The target is profilin from Gossypium (cotton).

Target sequence: MSWQTYVDEHLMCDIDGTGHHLTAAAIIGHDGSVWAQSSKFPQLKGNETTDIMKDFDQPGHLAPTGLHIEGVKYMVIQGEPGAVIRGKKGPGGITIKKTAQALIFGIYEEPVTPGQCNLVVERLGDYLAEQGL

Starting nanobody, numbered sequentially along the chain: QVQLAESGGGLVQPGGSLRLSCSASGGTEDILLMGWYRQAPGKQRELVASISMNDSGTTNYADSVKGRFTISRDNVEKRVYLEMNNLKPEDTAVYYCNAINSEGFYWGQGTQVTVSS

Folding the sequences together gives this model.
Amino acid sequence: MSWQTYVDEHLMCDIDGTGHHLTAAAIIGHDGSVWAQSSKFPQLKGNETTDIMKDFDQPGHLAPTGLHIEGVKYMVIQGEPGAVIRGKKGPGGITIKKTAQALIFGIYEEPVTPGQCNLVVERLGDYLAEQGL
Amino acid sequence: QVQLAESGGGLVQPGGSLRLSCSASGGTEDILLMGWYRQAPGKQRELVASISMNDSGTTNYADSVKGRFTISRDNVEKRVYLEMNNLKPEDTAVYYCNAINSEGFYWGQGTQVTVSS
Repeated sequence: MSWQTYVDEHLMCDIDGTGHHLTAAAIIGHDGSVWAQSSKFPQLKGNETTDIMKDFDQPGHLAPTGLHIEGVKYMVIQGEPGAVIRGKKGPGGITIKKTAQALIFGIYEEPVTPGQCNLVVERLGDYLAEQGL
Repeated sequence: QVQLAESGGGLVQPGGSLRLSCSASGGTEDILLMGWYRQAPGKQRELVASISMNDSGTTNYADSVKGRFTISRDNVEKRVYLEMNNLKPEDTAVYYCNAINSEGFYWGQGTQVTVSS
């Protein structure tokens, strides 16, 4: 199964029969290289990827300045230290799941809920982690 | 489609050194990352080191091997090497070469490294 198939069929899928979808999704290496992404996924800047990785290594790094995705600021909310970063922006937000080799991104807006985004992103991350990734 | 061939494992005394080599063939033009994982008996496979196959050559190491192991690459031949120095008994494991491309991830057959007095 290709990385693009993971994005298209497991991240951008219809969420549990609701007819709703994430706004954007991607699978990105820890160095910022894009393995696959949805057509409208933001283009991360080099410092943005570095700051995300620093927060995974030193939880709390992003809290004072926010999480920036192609310059768009998200307020960092409760995540899982070293494993999951979560951000909020108005009626939308973002979930970032870290595995040994990858970062899995999901961006959502209403009517998708934060819980639905977390579920979709984190179950793919857990699957990849079971494969050693 | 990517096929990986490992070599260089063996038996070595504590404090010794080994050099692992891995070559990739088939579908190699879009390899994004190569690296080494290891699996000790009764444990899960864990990342040891990885290196980006793009221009950056960015490396990543497990904390347990930093300062002792070095990953390097030949991006033309699509080979990676793991220089293992100051080996310890806890480094004993089967070491697997790994590659990631646009179509997924691939594993080598594994090579045994045993560190024992």

Every structure and binding outcome here comes from prediction, not from experiment.

Q: What does F105Y do in the nanobody's CDR3?

A: It leaves predicted binding about the same. Tyrosine rests against target W3, Q131 and L133 just as phenylalanine does, so its hydroxyl seems to add little. The starting design remains the parent sequence.

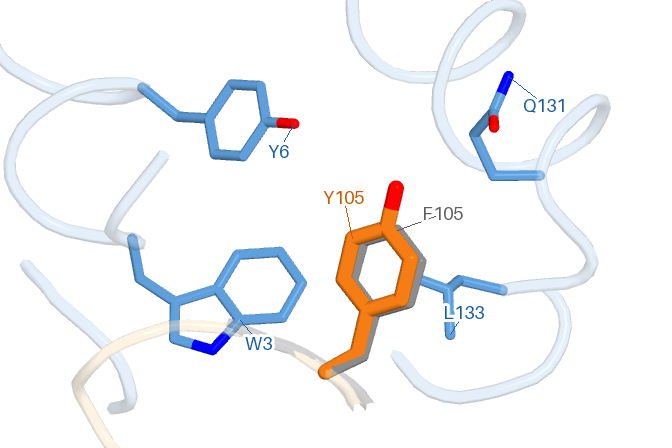
F105Y beside target W3, Y6, Q131 and L133, with the old side chain in gray, the new one in orange and target residues in blue. Dashes in these pictures mark polar contacts in a single prediction; the text counts only contacts that most of the models share.

Q: What about I100M, E103R and G104D together, all in CDR3?

A: This mutant is predicted to bind far worse and is dropped. In the parent sequence, I100 nestles against target W3, W35 and Q101, G104 makes a backbone hydrogen bond to W3, and E103 grazes the N-terminus. The mutant cannot be placed reliably, so disturbed packing around I100 is only one possible cause.

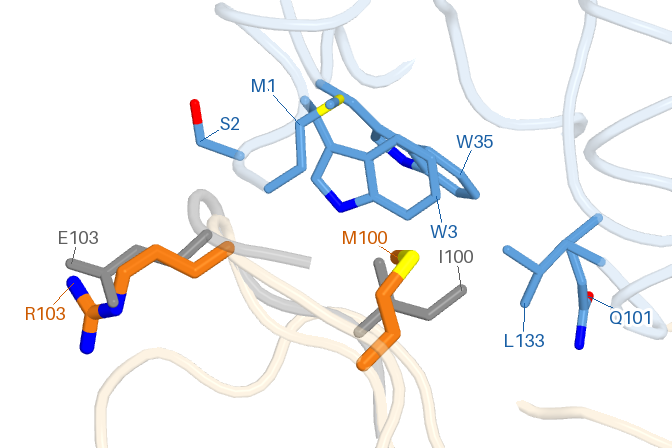
I100M and E103R with target M1, S2, W3, W35, Q101 and L133.

Q: How does L32D in CDR1 fare with S52N and N54S in CDR2?

A: The trio is computed to be highly unfavorable, yields no trustworthy complex and is discarded. Originally, L32 lies against target W35, S52 hydrogen-bonds to target D31, and N54 skims D31 and S33. A carboxylate may suit the tryptophan poorly, but the three effects cannot be separated.

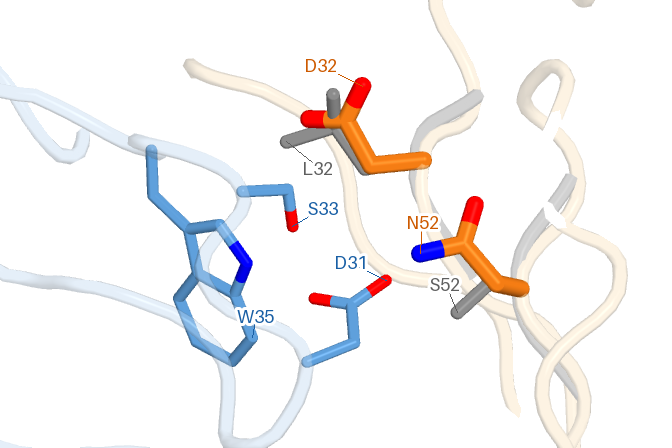
L32D and S52N, laid onto the earlier design's pose, with target D31, S33 and W35.

Q: What happens with T58Y in CDR2?

A: It is predicted to boost binding. Threonine only brushes target D31, whereas tyrosine lies against both H30 and D31, suggesting that the larger ring covers surface the short side chain leaves open. Binder N60 also gains a hydrogen bond to the backbone of target A100, while binder N98 loses one to target Q101. This becomes the parent sequence.

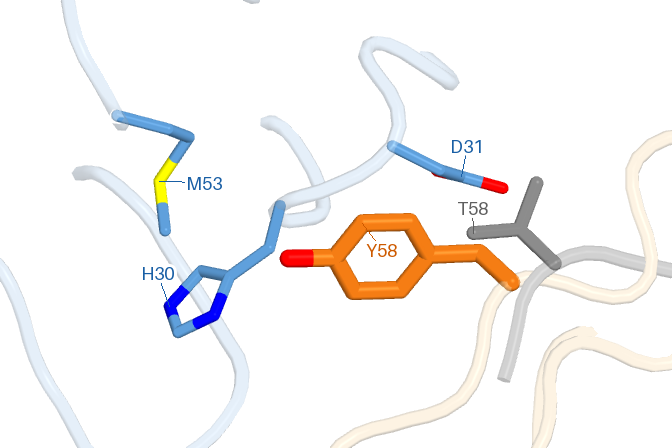
T58Y with target H30, D31 and M53.

Q: What follows from S50E and Y58V in CDR2, plus F105V in CDR3?

A: The mutant underperforms badly in silico and is set aside. In the parent sequence, S50 hydrogen-bonds to target Q101, Y58 covers H30 and D31, and F105 leans on W3. Removing two rings and enlarging the serine could each hurt, but no dependable structure emerges to show which does.

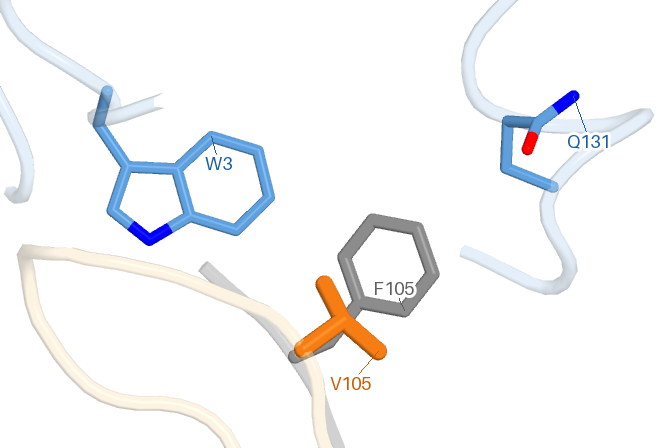
F105V, laid onto the earlier design's pose, with target W3 and Q131.

Q: How about L33F in CDR1 with N101D and G104S in CDR3?

A: Predicted binding holds steady, so the parent sequence stays. Position 33 trades contact with target Q101 for G29, D31 and W35, and binder S50 loses its hydrogen bond to Q101. D101 keeps the backbone bond to target W3, which S104 just grazes. Gains and losses may cancel.

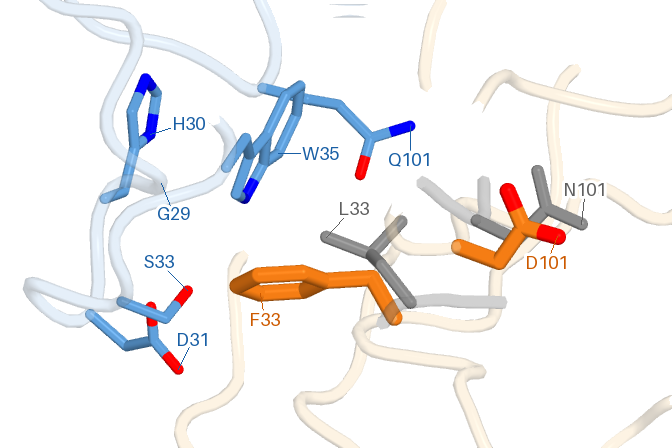
L33F and N101D with target G29, H30, D31, S33, W35 and Q101.

Q: What is the effect of L32F, N54Q and G104N, one in each CDR?

A: The modelled interface deteriorates, and the mutant is not kept. F32 meets target W35 as leucine does, and position 104 remains marginal. The clearest change is at 54, where asparagine hydrogen-bonds to target D31 in the parent sequence but the longer glutamine only skims S33. That loss plausibly contributes.

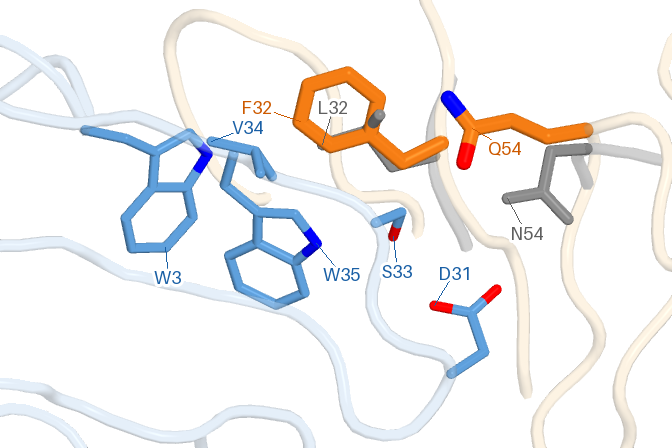
L32F and N54Q with target W3, D31, S33, V34 and W35.

Q: And S50A and S52D in CDR2, with S102T in CDR3?

A: These are predicted to diminish binding sharply and are left behind. S52D replaces a hydrogen bond to target D31 with a nearby like charge, a likely source of repulsion. A50 cannot make serine's bond to target Q101, and binder L47 also loses contact there, although N98 regains its bond. Position 102 still only brushes target S2 and W3.

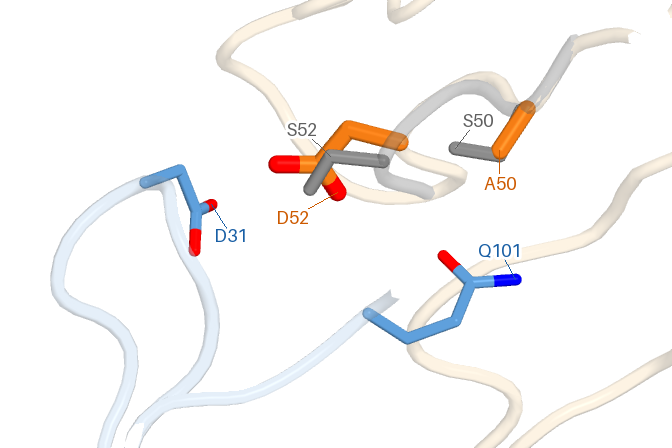
S52D and S50A with target D31 and Q101.

Q: What comes of S56D and Y58T in CDR2, with S102K in CDR3?

A: Predicted binding is far worse, and the parent sequence stands. S56 hydrogen-bonds to target D31 and Y58 covers H30 and D31, but neither replacement holds a stable contact. Binder N54, S50 and L47 lose contacts too, while K102 only grazes the target. Losing the ring and adding an acid near D31 may together loosen CDR2.

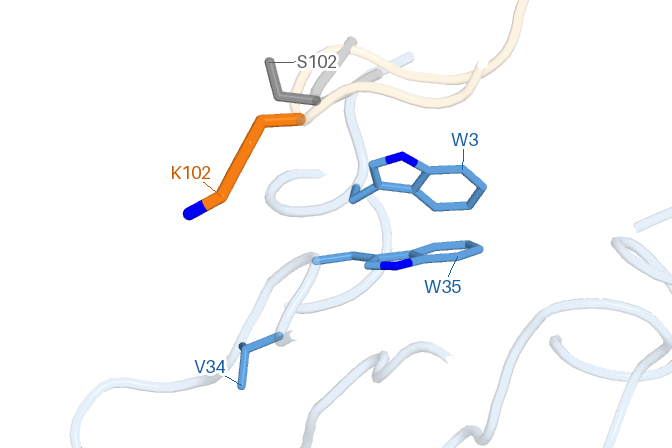
S102K with target W3, V34 and W35.

Q: How does G104P fare in CDR3?

A: It underperforms in silico and is dropped. Glycine hardly meets target M1 and W3, whereas proline presses against W3 and Y6, and binder E103 gains contact with target S2. These added contacts do not explain the result. Proline may restrict a backbone shape the loop needs.

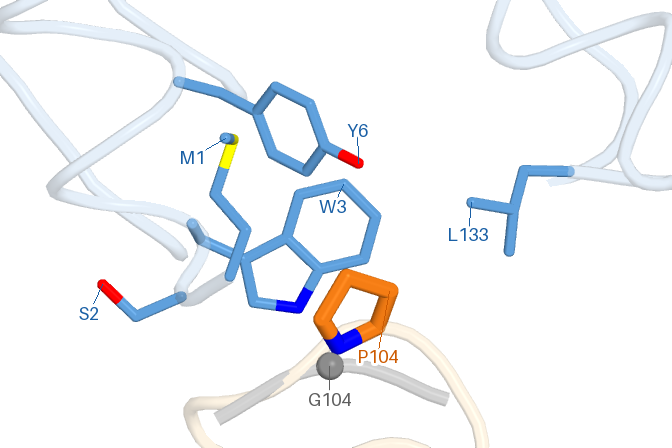
G104P with target M1, S2, W3, Y6 and L133.

Q: What does N101D do alone in CDR3?

A: The computed outcome is essentially unchanged, as is the parent sequence. Both residues hydrogen-bond to target W3 through the backbone, which probably explains why the side-chain swap matters little.

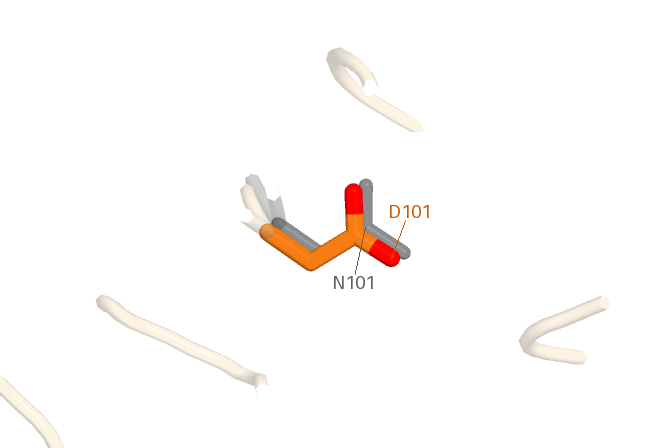
N101D, with no target residue close enough to be drawn.

Q: What if N101D is combined with L32N in CDR1 and F105P in CDR3?

A: The mutant is predicted to bind about as well as the parent sequence and does not replace it. N32 keeps little of leucine's contact with target W35, and D101 retains its backbone bond. P105 meets target L133 as well as W3, and binder N98 regains its bond to target Q101. A loss at 32 could be masking a gain elsewhere.

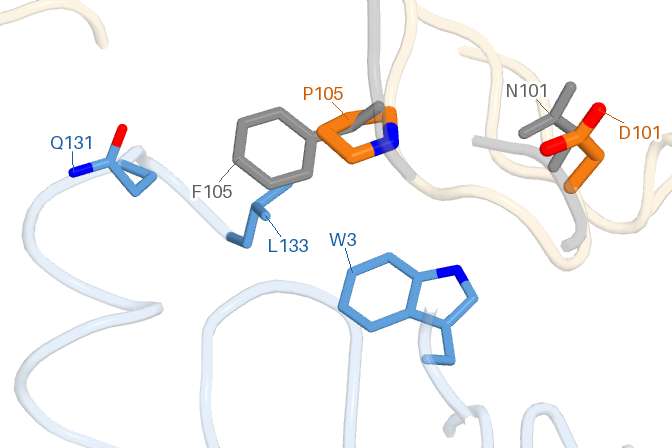
F105P and N101D with target W3, Q131 and L133.

Q: What about N54Y in CDR2?

A: It is computed to be unfavorable and is not adopted. Tyrosine settles against target S33 but gives up asparagine's hydrogen bond to D31. As with glutamine here, a longer side chain seems poorly placed to reach that carboxylate.

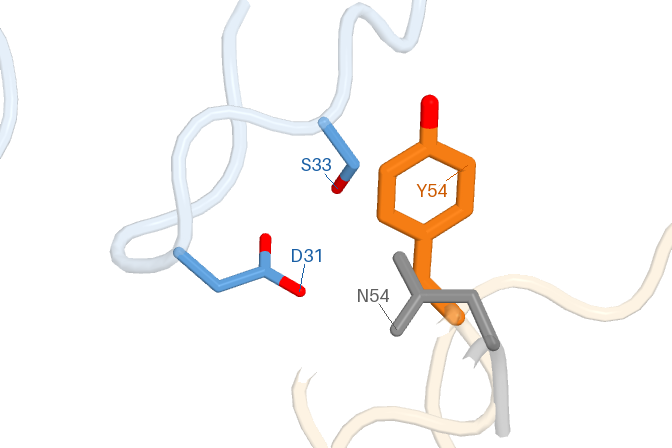
N54Y with target D31 and S33.

Q: How do T28S and L33V in CDR1 fare with S102R in CDR3?

A: The modelled interface improves, making this the parent sequence. Where serine only brushes the target, R102 hydrogen-bonds to the backbone of V34. Position 28 makes no lasting contact either way, and V33 loosens leucine's contact with target Q101. Binder L47 also leaves Q101, while N98 bonds to it again. Arginine's reach is an appealing explanation, but no mutant isolates it.

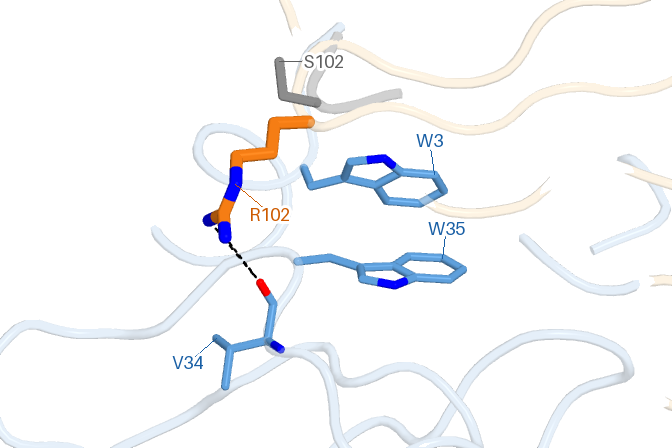
S102R with target W3, V34 and W35.

Q: What does F105P do alone in this background?

A: It outperforms the parent sequence in silico and is kept. Proline retains phenylalanine's contacts with target W3 and L133 but leaves Q131. Binder L47 returns to target Q101 and N60 hydrogen-bonds to target H30, while S50 loses its bond to Q101. The compact, rigid ring may help the nanobody settle, though the earlier neutral mutant containing it suggests that context matters.

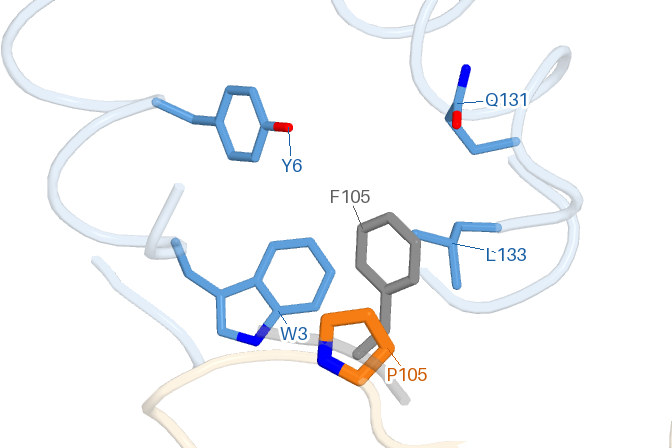
F105P with target W3, Y6, Q131 and L133.

The best design overall carries T28S, L33V, T58Y, S102R and F105P. It is predicted to bind far better than the starting nanobody, with a confidently modelled interface.

Final sequence: QVQLAESGGGLVQPGGSLRLSCSASGGSEDILVMGWYRQAPGKQRELVASISMNDSGYTNYADSVKGRFTISRDNVEKRVYLEMNNLKPEDTAVYYCNAINREGPYWGQGTQVTVSS

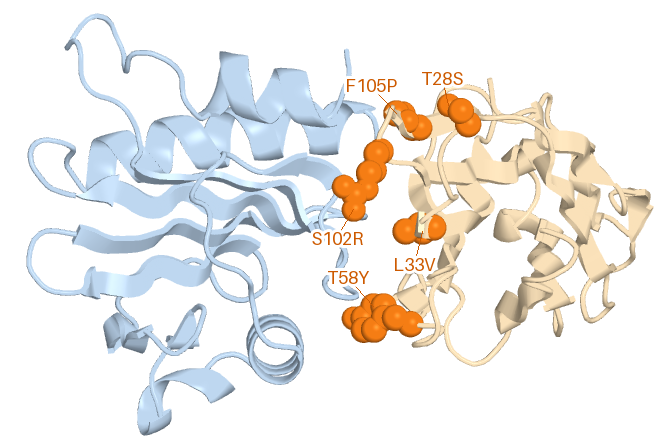
The final complex, with the target in pale blue, the binder in pale orange and side chains that differ from the start as orange spheres.

On this profilin, the predictions favor nonpolar side chains against the two tryptophans. Binder I100 meets target W3 and W35, L32 rests on W35, and proline at 105 covers W3 and L133. Binder position 101 contributes through its backbone and accepts asparagine or aspartate. Arginine at 102 belongs to an improved mutant, but its hydrogen bond is not among the final model's main contacts.

Around target H30 and D31, the models favor an aromatic ring at binder position 58 and short, neutral hydrogen-bonding groups in S52, N54 and N60. Target Q101 takes hydrogen bonds from binder N98 and framework Y37, with framework L47 alongside. Y37 also bonds to the backbone of target G132, though these supporting positions are never varied.

The predictions argue against longer side chains at 54 and proline at 104. Acids near target D31 and loss of the ring at 58 also look best avoided, although both appear only alongside other substitutions.